# Shaping a nanobody against a phosphopantetheine-binding protein

The target is a phosphopantetheine-binding protein from *Sphingobacterium* sp. ML3W. Its site is a mostly helical surface where nonpolar side chains lie beside charged ones.

Target sequence: MPDPDEGLLGTGTEYVGARNAVESLLVLIWEEVLGRSGIGIHDNFFDLGGNSLKAMELSLLVRKKIDAKIDLRKLFLHADIESLAAEIDHALWFGKADNVKTDDENKTYISV

Starting nanobody: EVQLVESGGGLVQAGGSLRLSCVASGISIRNHFLAWYRQPPGNERDWVATIYDGKTLYADSVKGRFTVSRDNAKNTLYLQMNSLEPEDTATYYCWDLEYNIWGQGTLVTVSS

Numbering runs sequentially along each chain, without an antibody scheme. Initially, the binder's framework residues Y37 and W47 meet the target around A21, while its binding loops, CDR1 to CDR3, reach target residues including L25, L28, K65 and I66. Every structure and every effect on binding described here is computed rather than measured.

Each mutant is compared with the baseline, the best design so far.

## 1. R30S/L57A

What comes of shortening side chains in CDR1 and CDR2? Predicted binding is improved, and both edits enter the baseline. Binder position 30 has no lasting contact either way, while A57 gives up leucine's contacts with target V27 and L28 and only grazes S24. The binder shifts, and its K55 forms a salt bridge with target E32. That may explain the gain, but neither edit is tested alone.

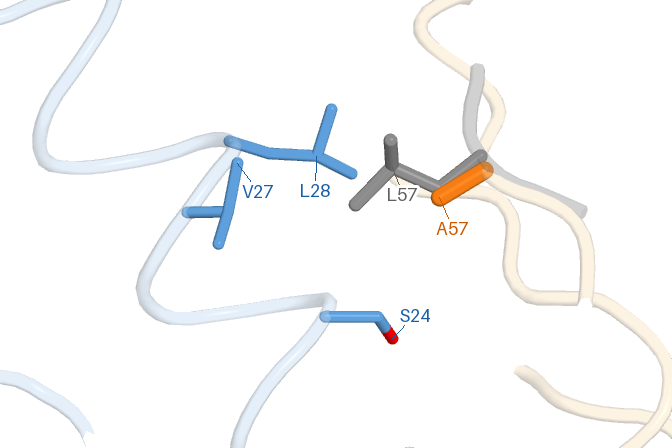
L57A beside target S24, V27 and L28, with the old side chain gray, the new one orange and target residues blue. Each close-up shows one of several predicted models, with close polar atoms joined by dashes; a bond that most other predictions lack is treated as absent in the text.

## 2. F33E

Can an acid replace this CDR1 ring? The edit is predicted to be severely damaging. Phenylalanine lies against target L25, I29 and K65, whereas glutamate, in a shifted pose, keeps only L25. Holding a charge against nonpolar surface probably costs it favorable contact with water.

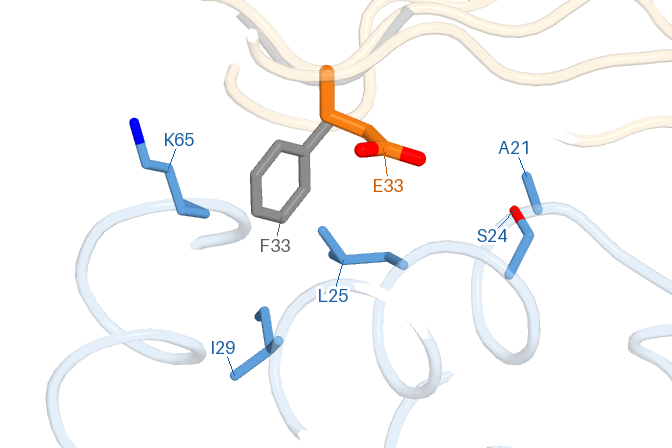
F33E with target L25, I29 and K65.

## 3. A57G/N100G/I101L

How do two glycines and a leucine fare across CDR2 and CDR3? This mutant scores far below the baseline. Binder position 101 loses target K107, position 100 sheds most of its faint contacts, and E98 loses its salt bridge to target K65. Glycine may also loosen the loops, though the causes cannot be separated.

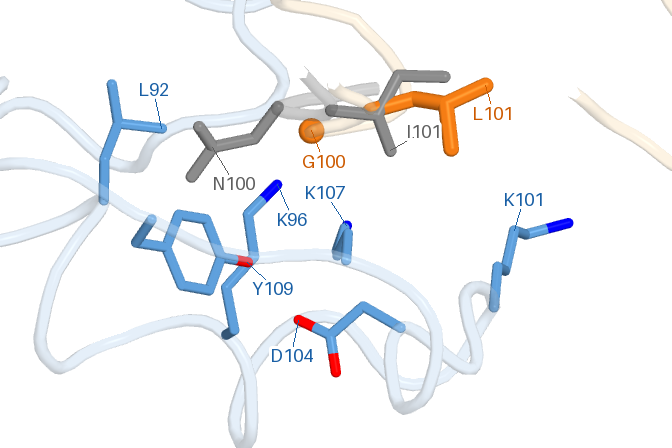
N100G/I101L with target L92, K96, K107 and Y109.

## 4. Y52L

What if leucine replaces this CDR2 tyrosine? Predicted binding is reduced. Both residues touch target K65, but the pose moves, and binder F33 trades target I29 and K65 for A21. The cost may therefore arise through a neighbor.

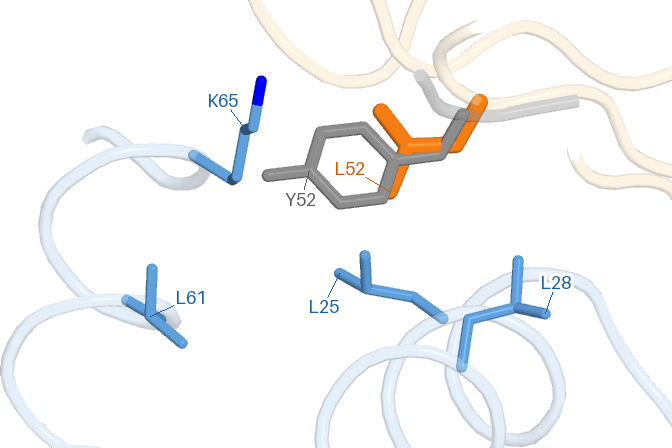
Y52L among target L25, L28, L61 and K65.

## 5. F33V/Y99P

Does valine in CDR1 with proline in CDR3 make a difference? The pair is predicted to be tolerated, with no clear gain, and is not kept. V33 retains target L25, and binder Y52 and L97 pick up target L28 and L92, respectively. These contacts may offset the lost salt bridge between binder E98 and target K65.

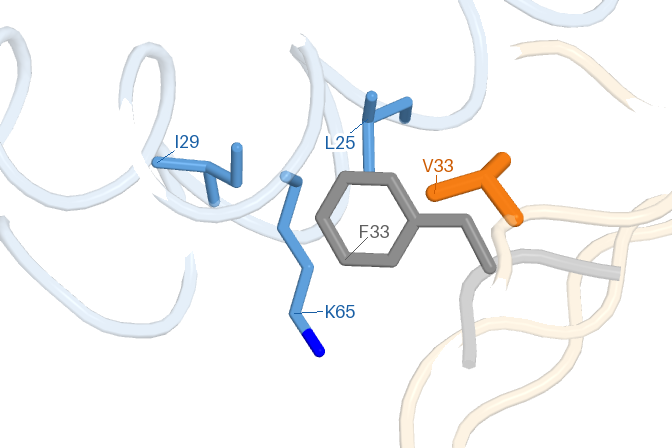
F33V near target L25, I29 and K65.

## 6. F33P

And proline at position 33? It is computed to be favorable and joins the baseline. Proline keeps target L25 and K65 while releasing I29. Binder Y52 gains target L28, W95 gains L92, and L97 exchanges I66 for A21. A compact nonpolar residue here seems to let its neighbors settle against the helices.

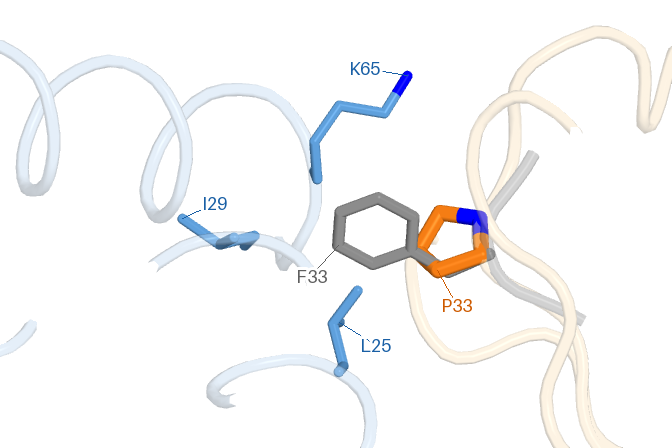
F33P near target L25, I29 and K65.

## 7. W95I

Can isoleucine stand in for this CDR3 tryptophan? The swap is expected to hurt greatly. Tryptophan spans target A21, V22 and L92, while isoleucine makes no persistent contact, and binder L97 and N100 lose contacts as the pose shifts. Nonpolar character apparently needs enough reach to be useful here.

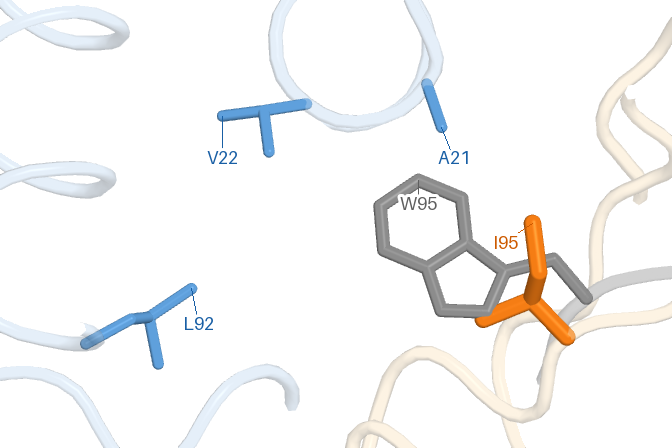
W95I with target A21, V22 and L92.

## 8. N31M/Y52W/L97V

What follows from an edit in each loop? Predicted binding is sharply reduced. M31 preserves the backbone hydrogen bond to target K65, and W52 meets the same residues as tyrosine. V97 moves from target A21 and V22 to L25 and I66. These contacts do not readily explain so large a loss.

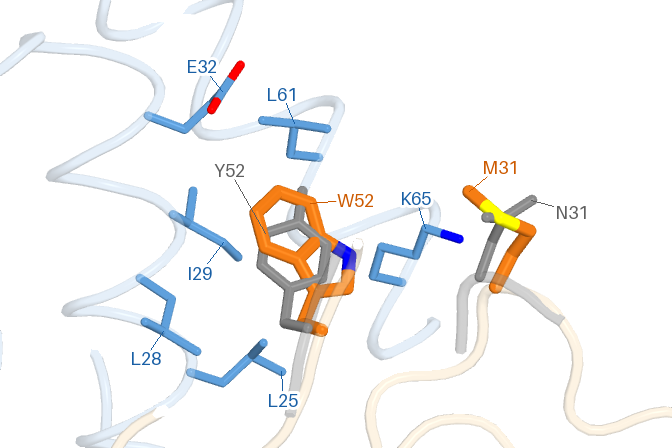
N31M/Y52W with target L25, L28, I29 and K65.

## 9. L97K

How does a positive charge do at this CDR3 position? It is computed to be strongly unfavorable. Lysine leaves target A21 and V22 for I66, hydrogen bonding to its backbone, and the shifted binder loses the bond from N31 to target K65. The new bond probably cannot repay placing a charge in nonpolar surroundings.

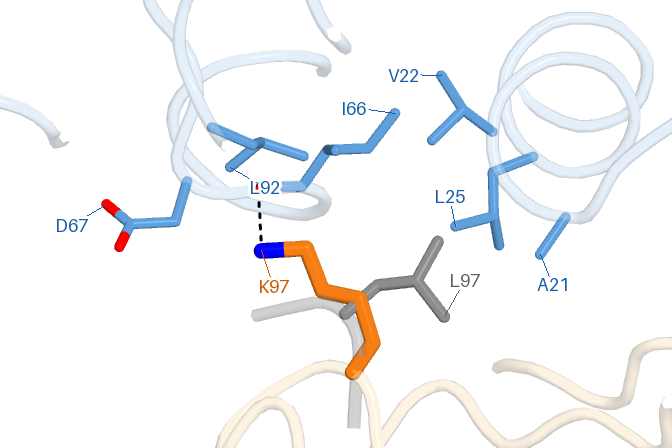
L97K with target A21, V22, L25 and I66.

## 10. L97D

What about a negative charge there? This mutant also scores far below the baseline. Aspartate abandons target A21 and V22, making only a backbone hydrogen bond to K96, while binder W95 loses target L92. Neither charge appears to suit this patch.

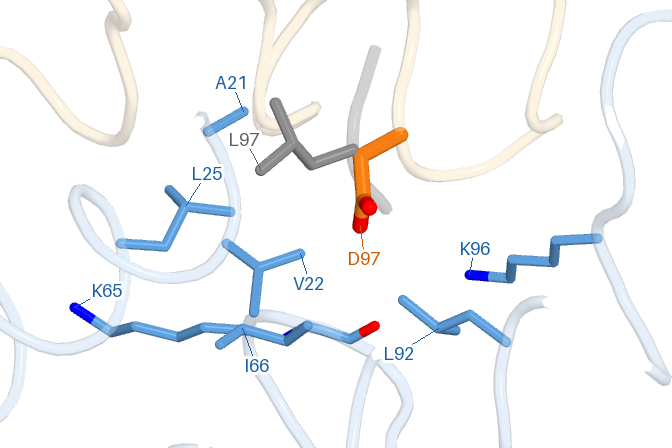
L97D with target A21, V22, L92 and K96.

## 11. Y52I/L97F

Suppose CDR2 loses a ring and CDR3 gains one? The combination is predicted to be very damaging. F97 adds target L25 and I66, but I52 loses I29, and the salt bridge to target K65 passes from binder E98 to D53. The contacts leave the size of the drop unexplained, and neither edit can be singled out.

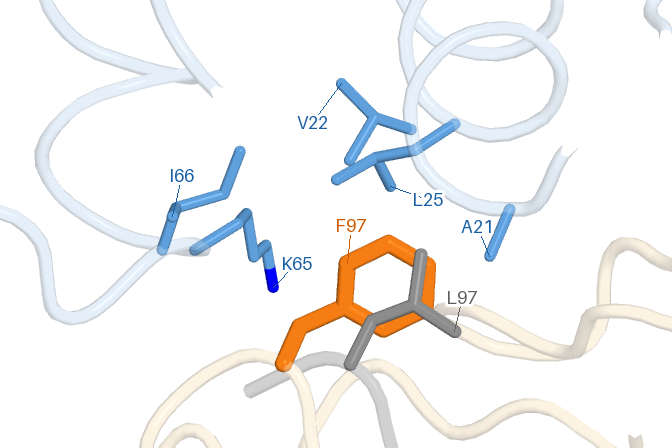
L97F with target A21, V22, L25 and I66.

## 12. H32D/Y52L/L97Y

How do aspartate, leucine and tyrosine combine across the loops? They are predicted to be advantageous, and all are carried forward. Y97 leaves target A21 but nestles among V22, L25, I66, I88 and L92, hydrogen bonding to the I66 backbone. L52 keeps tyrosine's partners, D32 has no stable contact, and binder D53 pairs with target K65 in the shifted pose.

A ring with a polar tip plausibly suits a nonpolar pocket with an available backbone group, but the credit belongs to the set. Y52L alone scores below an earlier baseline, so context may matter.

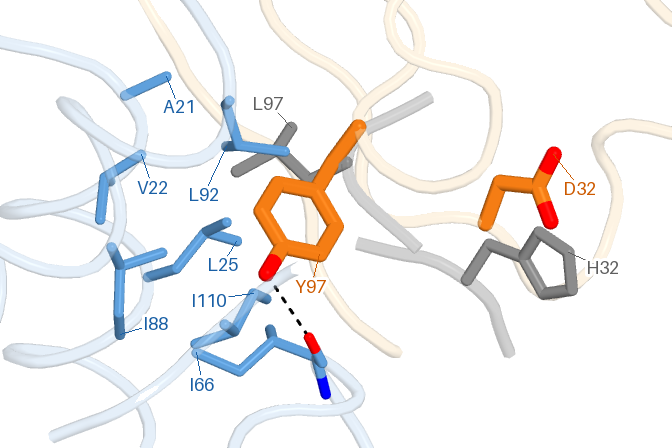
H32D/L97Y with target V22, L25, I66, I88 and L92.

## 13. D53W/N100Y

What do further aromatics in CDR2 and CDR3 bring? Predicted binding is greatly reduced. W53 lies against target I29, E32, L61 and K65 but forfeits the salt bridge. Position 100 moves its hydrogen bond from the backbone of target L92 to that of I66, and binder Y37 loses its bond to target A21. The added bulk seems to pull the binder off its polar anchors.

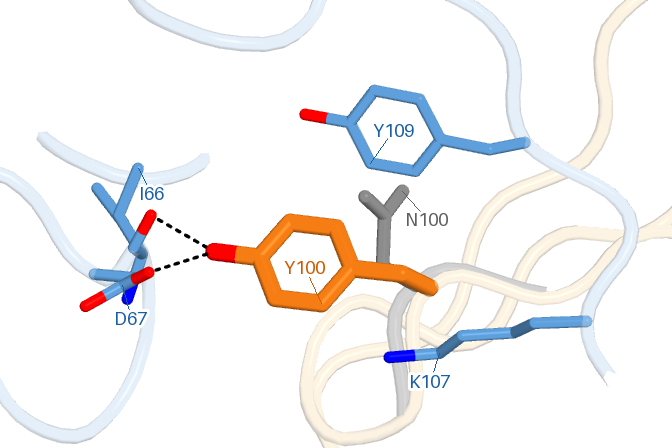
N100Y with target I66, D67, K107 and Y109, the old binder laid onto the new pose.

## 14. T56Q

Does a longer polar side chain matter at this CDR2 position? Predicted binding is essentially unchanged, and the baseline stays. Both residues merely brush target L28, which suggests little depends on them.

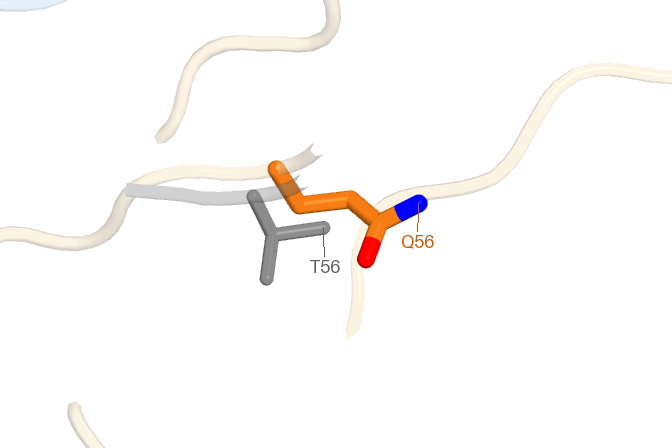
T56Q, with no target residue close enough to draw.

## 15. K55L/W95I/Y97W

What if CDR3's tryptophan moves to position 97 while CDR2 drops a charge? This is expected to hurt badly. L55 keeps target L28 but loses the E32 salt bridge, and I95 falls away from target A21 and L92. W97 covers much of tyrosine's pocket, without target I88 or the bond to I66. Any of these losses could contribute.

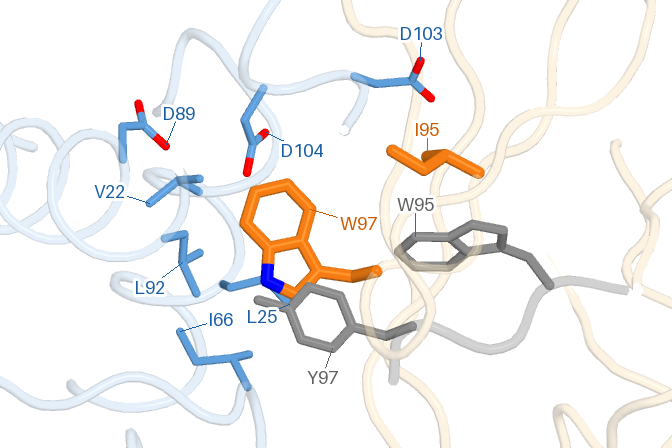
W95I/Y97W with target V22, L25, I66 and L92.

## 16. S28D/G54T

How about an acid in CDR1 and threonine in CDR2? The mutant scores about level with the baseline and is not adopted. Neither position holds a contact with the target before or after, consistent with their indifference.

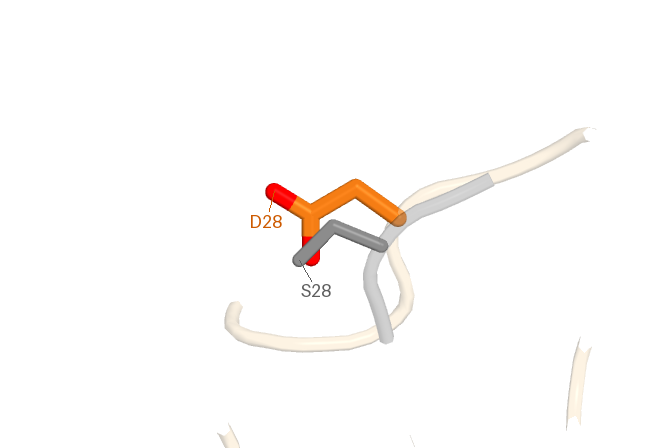
S28D, with no target residue within drawing range.

## 17. E98K

What does reversing this CDR3 charge do? It is predicted to be tolerated without clear benefit, so E98 remains. Glutamate sits near the like-charged target D67, while lysine finds no regular partner. The repulsion is perhaps too weak for its removal to matter.

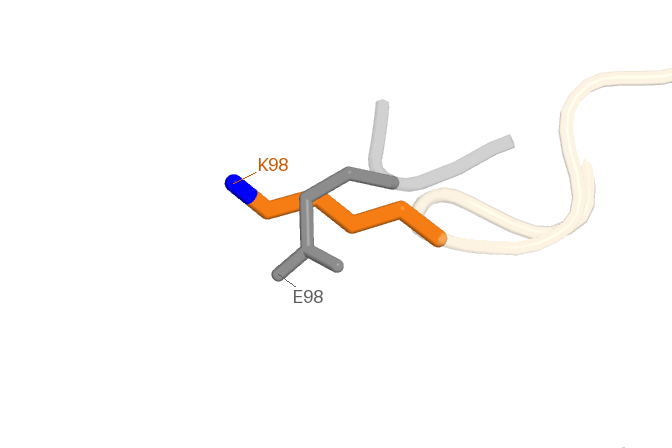
E98K, with no target residue near enough to show.

## 18. L52P

Does proline suit position 52 in CDR2? It is computed to be unfavorable. Proline retains target L25 and L28 but no longer reaches I29 or K65, and binder Y97 loses target L25. It is probably too short to cover this surface.

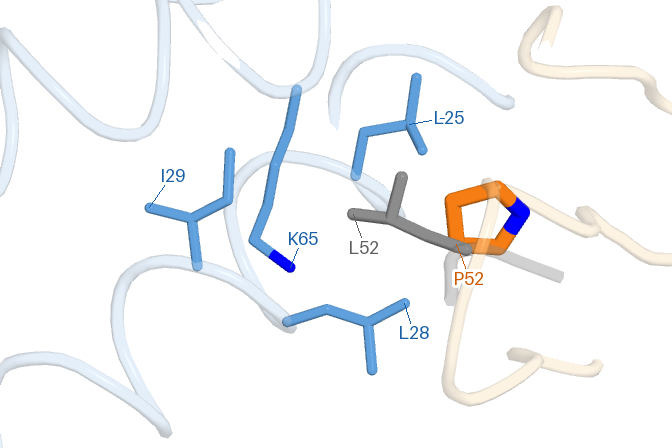
L52P with target L25, L28, I29 and K65.

## What the target wants

The best design is mutant 12, which carries R30S/H32D/F33P/Y52L/L57A/L97Y. It scores far above the starting nanobody, and its interface is modelled with confidence.

Final sequence: EVQLVESGGGLVQAGGSLRLSCVASGISISNDPLAWYRQPPGNERDWVATILDGKTAYADSVKGRFTVSRDNAKNTLYLQMNSLEPEDTATYYCWDYEYNIWGQGTLVTVSS

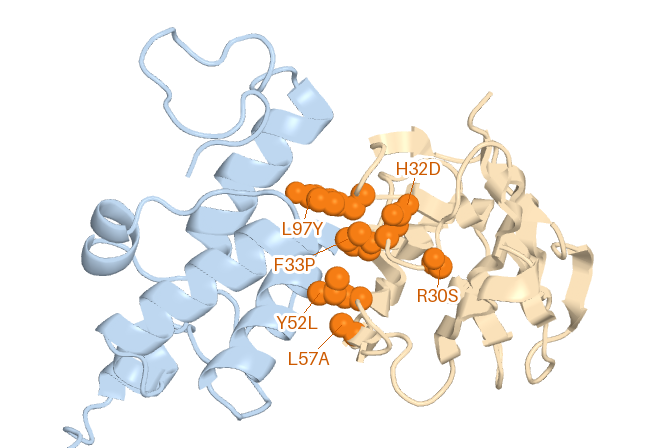
The final complex, with the target pale blue, the binder pale orange and side chains that differ from the start as orange spheres.

The predictions favor a fitted nonpolar center. Binder W95 reaches target A21 and L92, compact P33 rests on L25, and L52 covers L25, L28 and I29. In the company of D32 and L52, tyrosine at binder position 97 fills the pocket around target I66 and bonds to its backbone. Binder Y37, W47 and T50 hold the target stretch from A18 to L25, though no mutant tests them.

Around that center, the favored design has matched polar partners: binder D53 with target K65, K55 with E32, and N100 with the L92 backbone. Binder positions 28, 54, 56 and 98 accept the edits tried. The predictions argue against an acid at 33, either charge at 97, isoleucine in place of W95, proline at 52, and combinations that trade polar anchors for nonpolar bulk.